Designing a nanobody against bacterial ribosomal protein uL23, one candidate at a time

The target is uL23, a bacterial protein of the large ribosomal subunit that sits near the exit of the tunnel through which new protein chains emerge. The binder is a nanobody, a single antibody domain that usually recognizes its target through three loops, CDR1, CDR2 and CDR3. Every structure and every verdict on binding below is a computer prediction; nothing here has been tested in the lab.

Target, uL23: MDVYYVIKEPLITEKVTQGKAEVNKYYFSVDPQATKDDVKKAVEKIFKVNVTGVRTITVHGKARVNPRSRRPIPAQKWKKAIVTLKKGNKIELFEGV
Starting binder: QVQLVESGGGLVQAGDSLTLSCAASGRTSSAYIMGWFRQHPGKEREFVASIILISGDTYYADSVKGRFTISRDDVKNMVYLQMNSLKPEDTAVYYCAASTRFNGPDDPRYYKYWGQGTQVTVSS

Backbone model:
């Protein structure tokens, strides 16, 4: 899988910034079909860092109703990756808004 | 917010060269991909070229490979499109765009910020 199709976007939320500080861990939304090895290879290539660990979590969103159209919005399934870097490696991530 | 302003468009003859510039301002550090798209009269926007800002990797539409070169100046927050060997079919409005995602360098749906466009007209 092309590395620019594995990693979608960084996950920067209040929970991540307010949570227990975990040094060298970074959170990304990734392709649902991406493996841990795919994520490791992509992060190492894109950011030129050494990855020591990857965890993936399948996230299930809640089903909702579109308040305007009154049509159901089905639950969305997406994959989160938690990437641990070698000591001294950093990735600078910025809010996308 | 990222604001994008294109410049450098104009009228040229077939075979000529032209350089488009895109000035980025605002929270430019949140942009990971910069790209050029173009829109022919009555048609949808089509991909031209893009650059991954962190790695420098570039992507080109087949129709412009070998003729167009995308480049950047990180100090000035500028992205350029060097267009050589221009053809009448290159006539379009050219748009600079920025994405806050790492994926889909050739997909306009993933680009969040867009410039106003600059007209390029290539006469035969």
């Amino acid at each position: 899988m092309d590395v620019y199709y594995v990693i979608k976007e960084p996950l920067i939320t209040e929970k991540v910034t307010q949570g227990k500080a975990e040094v060298n861990k970074y959170y990304f939304s990734v392709d649902p079909q991406a493996t841990k090895d795919d994520v490791k290879k992509a992060v190492e290539k894109i950011f030129k860092v050494n990855v020591t660990g990857v965890r993936t979590i399948t996230v299930h969103g809640k089903a909702r109703v579109n308040p305007r159209s009154r049509r159901p919005i089905p639950a969305q399934k997406w994959k989160k990756a938690i990437v641990t870097l070698k000591k001294g490696n950093k990735i600078e991530l910025f809010e996308g808004v | 917010q990222v604001q994008l302003v294109e410049s450098g468009g104009g009228l040229v003859q077939a075979g000529d060269s032209l350089t488009l510039s895109c000035a980025a301002s605002g929270r430019t550090s949140s942009a990971y991909i910069m790209g050029w798209f173009r829109q022919h009269p009555g048609k949808e926007r089509e991909f031209v070229a893009s650059i991954i800002l962190i790695s420098g990797d570039t992507y080109y539409a087949d129709s412009v490979k070998g003729r167009f070169t995308i480049s950047r100046d990180d100090v000035k927050n500028m992205v350029y499109l060097q267009m050589n060997s221009l053809k009448p079919e290159d006539t379009a409005v050219y748009y600079c765009a920025a994405s806050t995602r790492f994926n889909g360098p050739d997909d306009p749906r993933y680009y969040k910020y867009w410039g106003q466009g600059t007209q390029v007209t290539v006469s035969s």

Residues are numbered straight along each chain as shown, not by an antibody scheme. The site on uL23 combines a strand (Lys8, Glu9, Pro10, with Phe28 from another strand), a short helical stretch (Lys45, Ile46, Phe47) and nearby loops that include Tyr4, Tyr5, Ile7, Lys48, Glu92 and Leu93. It is a mixed surface: greasy and aromatic patches, several lysines and a few acids. The starting binder has no reliably predicted way of sitting on it, so its own contacts cannot be described with confidence. Each candidate is compared with the incumbent, meaning the best design so far, and the starting binder is the first incumbent.

1. The first candidate carries Ile54Thr, in CDR2. Note on Ile54Thr: predicted binding stays about where it was, and the starting binder remains the incumbent. Ile54 has no dependable contact to compare with. In the new model, the side chain of Thr54 hydrogen-bonds to the backbone of the target's Ile46 and rests against Ile46 and Phe47. Threonine is smaller and more polar than isoleucine, so the new hydrogen bond may simply offset lost greasy surface.

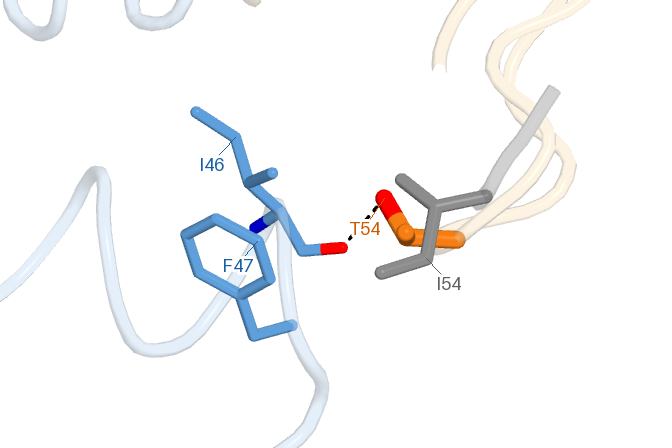
Ile54Thr in close-up, with the old binder side chain in gray, the new one in orange, and the target's Ile46 and Phe47 in blue. Only one of the repeated predictions is pictured each time, with dashes for its possible hydrogen bonds; the description keeps to bonds found in a majority of the models.

2. This candidate pairs Arg101Ser with Phe102Tyr, neighbors in CDR3. Together they leave what is predicted to be a weaker binder, so the incumbent stays. Neither position has a trustworthy contact before or after the change. Serine removes a positive charge and tyrosine adds a polar hydroxyl to an aromatic ring; either could plausibly cost binding, and the pair cannot say which does.

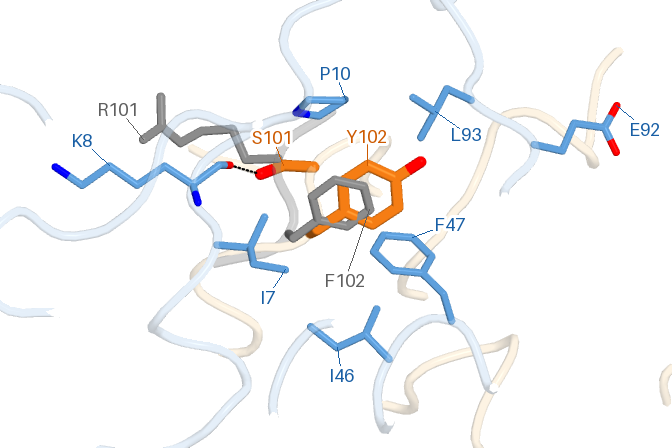
Arg101Ser and Phe102Tyr in close-up, with the target's Ile7, Lys8, Pro10, Ile46, Phe47, Glu92 and Leu93.

3. Next come Arg27Met in CDR1 and Phe102Met in CDR3. Swapped into the incumbent, the pair is not expected to alter binding noticeably, and the starting binder is kept. The model places neither residue reliably, old or new. Methionine is flexible and greasy, so at position 102 it keeps much of phenylalanine's nonpolar character, which may be why little changes. At position 27 it removes a positive charge, with no visible penalty in this combination.

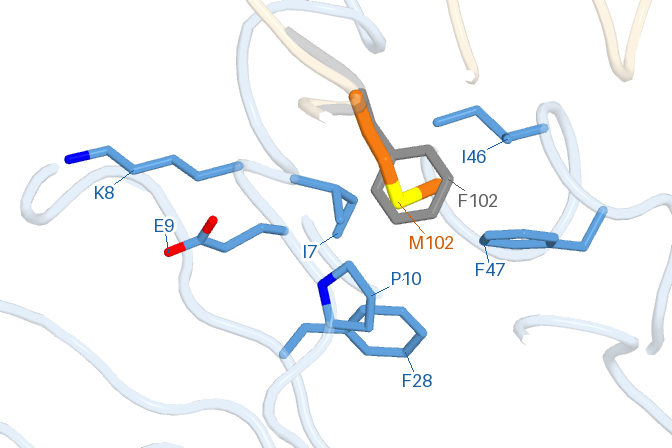
Phe102Met in close-up, with the target's Ile7, Lys8, Glu9, Pro10, Phe28, Ile46 and Phe47.

4. Here Arg27Met returns, this time with Ser55Asp in CDR2. The combination is likely a setback by prediction, and the incumbent is unchanged. Again, no contact at either position can be trusted, before or after. The pair swaps a positive charge for a greasy side chain in one loop and adds a negative charge in another. That shift in charge may matter, but the contacts do not show how, and the pair alone cannot assign the loss.

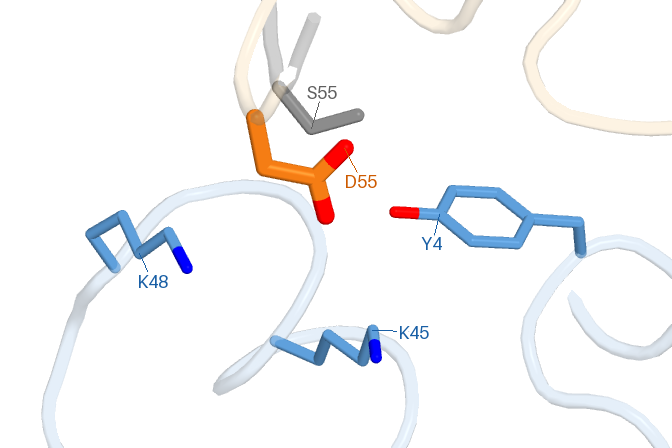
Ser55Asp in close-up, with the target's Tyr4, Lys45 and Lys48.

5. This candidate combines Asp57Arg in CDR2 with Phe102Asn in CDR3. The double substitution is predicted to reduce affinity for the target, so the starting binder remains the incumbent. There is no dependable contact at either site in either version. Arginine reverses the charge at position 57, on a target surface that already holds several lysines, while asparagine replaces a large aromatic side chain with a small polar one. Both changes are plausible culprits, and they are not separated here.

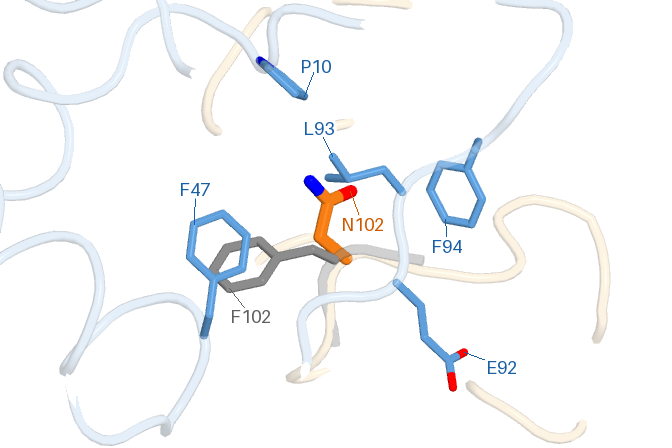
Phe102Asn in close-up, with the old binder laid onto the new pose and the target's Pro10, Phe47, Glu92, Leu93 and Phe94.

6. Asn103Asp is a single mutation in CDR3. Note on Asn103Asp: binding is predicted to stay roughly put, and the incumbent holds. The two side chains are nearly the same size, but aspartate brings a negative charge. Near a lysine that could help, yet the model gives no settled contact for either residue, so the contacts offer no explanation for the flat result.

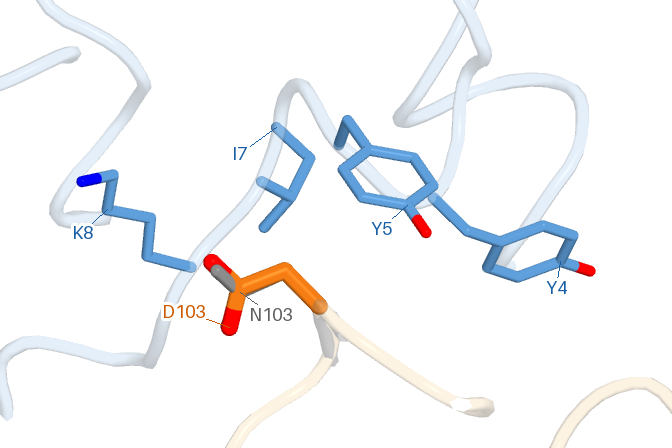
Asn103Asp in close-up, with the target's Tyr4, Tyr5, Ile7 and Lys8.

7. Asp57Phe, in CDR2, trades a small acid for a large aromatic ring. It leaves a binder predicted to be about as good as the incumbent, which is not replaced. Neither Asp57 nor Phe57 has a position the model can vouch for. Removing the charge and adding greasy bulk is a drastic change in character, but in this form it brings no clear gain, perhaps because so large a side chain is hard to accommodate.

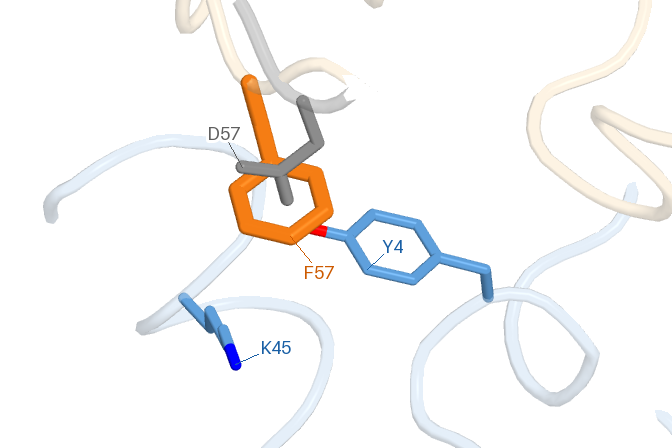
Asp57Phe in close-up, with the target's Tyr4 and Lys45.

8. Phe102Ala cuts the CDR3 phenylalanine back to a single methyl group. Swapped into the incumbent, this change is predicted to impair binding, and the starting binder stays. The contacts at position 102 remain unresolved in both versions. Even so, this mutation stands alone, so the loss belongs to position 102. The likely reason is size: alanine has far less greasy surface to offer than phenylalanine.

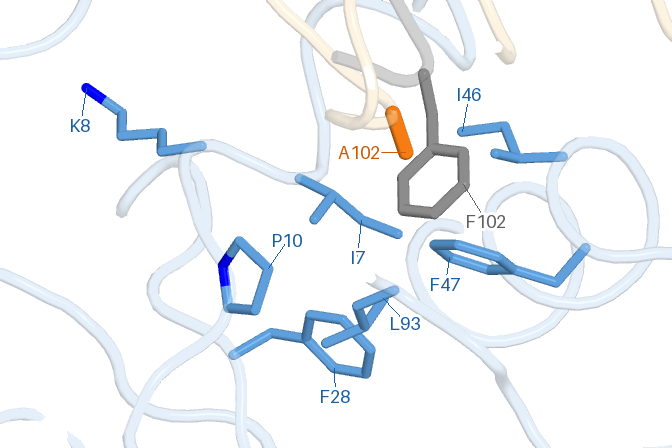
Phe102Ala in close-up, with the target's Ile7, Lys8, Pro10, Phe28, Ile46, Phe47 and Leu93.

9. Ser55Thr, in CDR2, adds one methyl group and keeps the hydroxyl. It is likely a wash, according to the prediction, and the incumbent remains in place. No firm contact is modelled for serine or threonine here. The two side chains are chemically close, both small, neutral and able to hydrogen-bond, which fits the absence of any clear change.

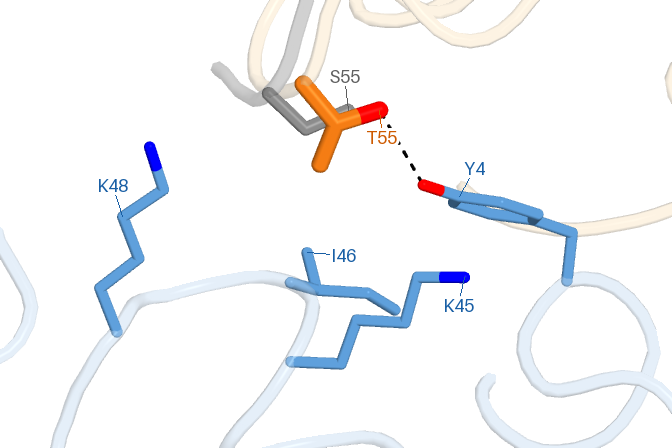
Ser55Thr in close-up, with the target's Tyr4, Lys45, Ile46 and Lys48.

10. Gly104Lys puts a long, positively charged side chain where CDR3 had none at all. The substitution is predicted to be about neutral with respect to affinity for the target, so the incumbent is retained. Position 104 has no reliable contact before or after. One might worry about extra positive charge facing a surface with several lysines, but no such penalty appears, and the contacts do not explain why.

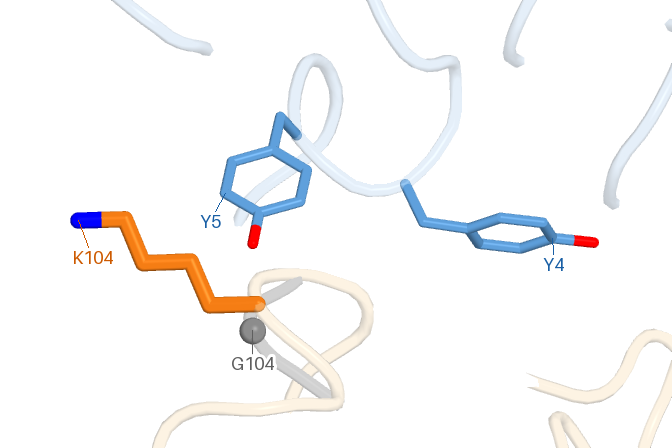
Gly104Lys in close-up, with the target's Tyr4 and Tyr5.

11. Ser55Asp now appears by itself. Note on Ser55Asp: predicted binding goes down, and the starting binder is still the incumbent. The contacts are as uncertain as before. Still, this candidate clarifies the fourth one, because aspartate at position 55 is enough to weaken the prediction without any change at Arg27. Threonine, which keeps serine's hydroxyl, is tolerated here, so the likely problem is aspartate's charge.

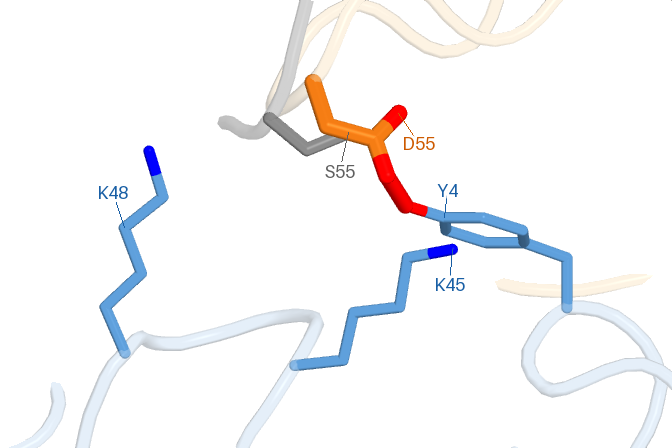
Ser55Asp in close-up, with the target's Tyr4, Lys45 and Lys48.

12. Phe102Met is also tried alone. It leaves a binder predicted to be about as good as the incumbent, which therefore stays. Neither side chain is placed with confidence. Set beside the loss seen with Phe102Ala, the result suggests that position 102 needs greasy bulk, and that a long, nonpolar methionine can supply roughly as much of it as an aromatic ring, at least in this starting binder.

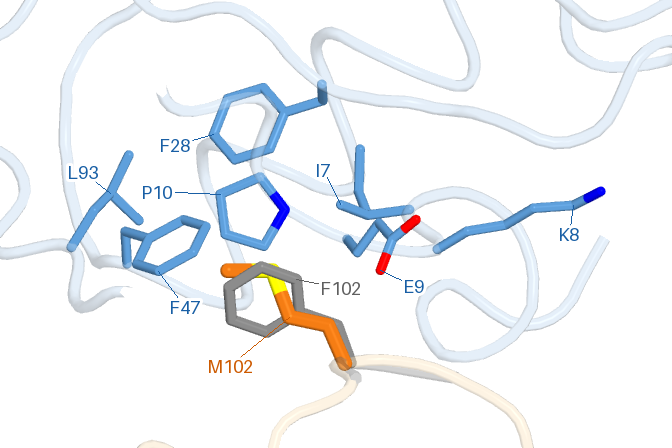
Phe102Met in close-up, with the target's Ile7, Lys8, Glu9, Pro10, Phe28, Phe47 and Leu93.

13. Asp57Val replaces the CDR2 acid with a compact, greasy side chain. Swapped into the incumbent, it is predicted to boost binding by a large margin, and the Val57 design becomes the new incumbent. Asp57 had no dependable contact; Val57 now lies against the target's Lys48. Valine can pair with the nonpolar part of a lysine side chain. Since phenylalanine brought no such gain, modest size probably matters along with greasiness.

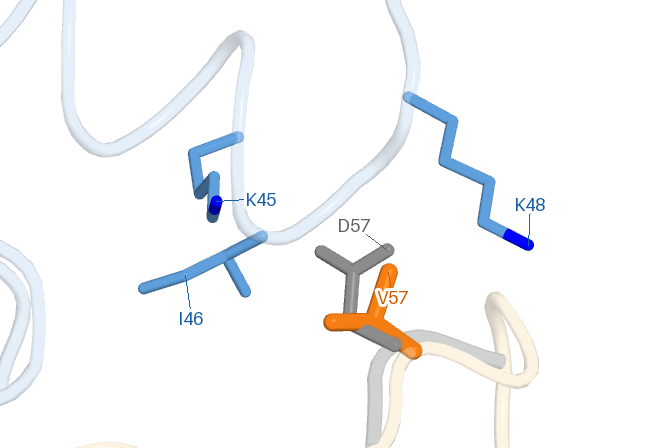
Asp57Val in close-up, with the old binder laid onto the new pose and the target's Lys45, Ile46 and Lys48.

14. Built on the Val57 design, this candidate combines Ala31Val in CDR1 with Asn103Asp in CDR3. The pair is likely an improvement, by prediction, and is carried forward. The contacts do not reveal why. Position 31 has no lasting contact with the target in either version. Position 103 touches Tyr5 and Lys8 and shares a backbone-to-backbone hydrogen bond with Ile7, both before and after. Aspartate's negative charge could suit nearby Lys8, but the same mutation was flat in the starting binder, so the credit stays with the pair.

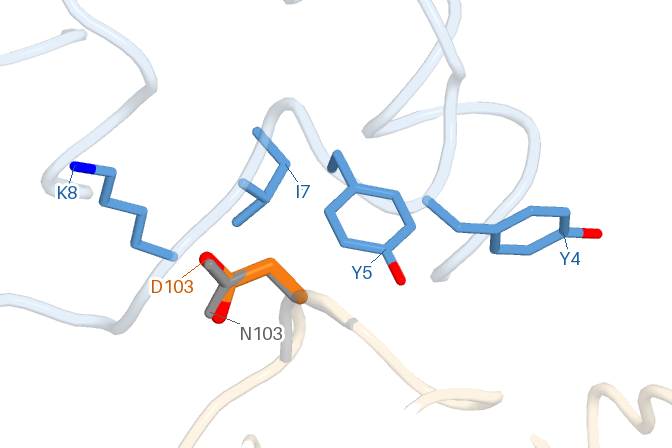
Asn103Asp in close-up, with the target's Tyr4, Tyr5, Ile7 and Lys8.

15. Ile52Tyr, in CDR2, is added to that incumbent. The substitution is predicted to enhance affinity for the target, and the Tyr52 design takes over as incumbent. Ile52 rested against the target's Ile46; Tyr52 keeps that contact and also reaches Tyr4. Elsewhere, the binder's Arg101 now forms a salt bridge with Glu9, and its Phe102 gains contact with Glu9 and Phe28. A larger, aromatic side chain that can meet both Ile46 and Tyr4 is a likely part of the gain.

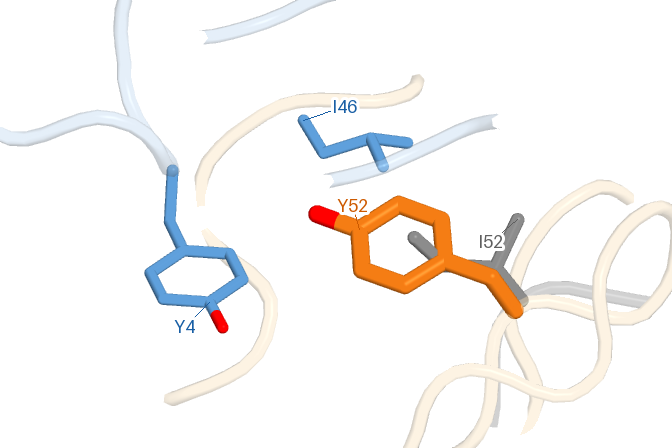
Ile52Tyr in close-up, with the target's Tyr4 and Ile46.

16. Tyr52Leu tests a third side chain at the same CDR2 position. Note on Tyr52Leu: predicted binding goes down, and the Tyr52 design remains the incumbent. Leu52 still meets Ile46 and adds Phe47, but it gives up Tyr4. The binder's Ile54 picks up Glu92 and Leu93, while the salt bridge between Arg101 and the target's Glu9 disappears. The new greasy contacts evidently do not make up for the losses, which probably include the aromatic ring beside Tyr4.

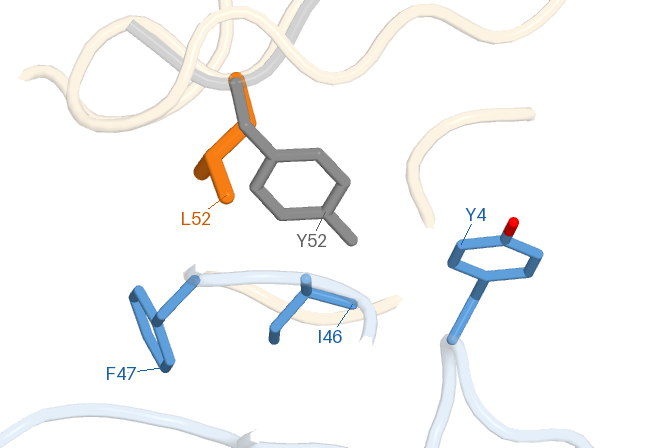
Tyr52Leu in close-up, with the target's Tyr4, Ile46 and Phe47.

The best design overall is therefore the one carrying Ala31Val, Ile52Tyr, Asp57Val and Asn103Asp. It is predicted to be far better than the starting binder, and its modelled interface is now a confident one.

Final binder: QVQLVESGGGLVQAGDSLTLSCAASGRTSSVYIMGWFRQHPGKEREFVASIYLISGVTYYADSVKGRFTISRDDVKNMVYLQMNSLKPEDTAVYYCAASTRFDGPDDPRYYKYWGQGTQVTVSS

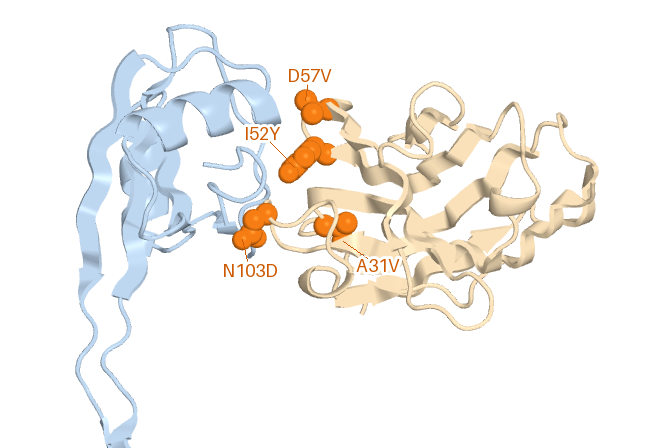
The whole final complex, with the target in pale blue, the binder in pale orange, and the side chains that differ from the start as orange spheres.

What does this target want from a binder? The predictions favor a greasy, partly aromatic surface with charges used sparingly. Phe102 is the centerpiece of the final model, reaching Ile7, Lys8, Glu9, Pro10, Phe28 and Phe47. That position wants nonpolar bulk: methionine roughly holds its own, alanine loses, and asparagine and tyrosine were seen to lose only alongside other mutations.

In CDR2, position 52 favors tyrosine, which touches Tyr4 and Ile46, over isoleucine or leucine. Position 57 favors compact, nonpolar valine against Lys48; aspartate and phenylalanine do less well, and arginine failed only as part of a pair. Position 55 wants a small hydroxyl side chain. In the final model Ser55 hydrogen-bonds to the backbone of Ile46 and touches Phe47; threonine is an even trade, and aspartate is best avoided. Position 54 accepts isoleucine or threonine.

Arg101 is worth keeping for its salt bridge with Glu9, although it also sits close to the like-charged Lys8, and its loss was tested only together with a change at Phe102. Asp103 lies beside Lys8 and Tyr5, but its benefit is unproven apart from Ala31Val. Much of this advice comes from mutations tried in the starting binder, before the model had a dependable pose, so those preferences deserve a fresh check in the final design.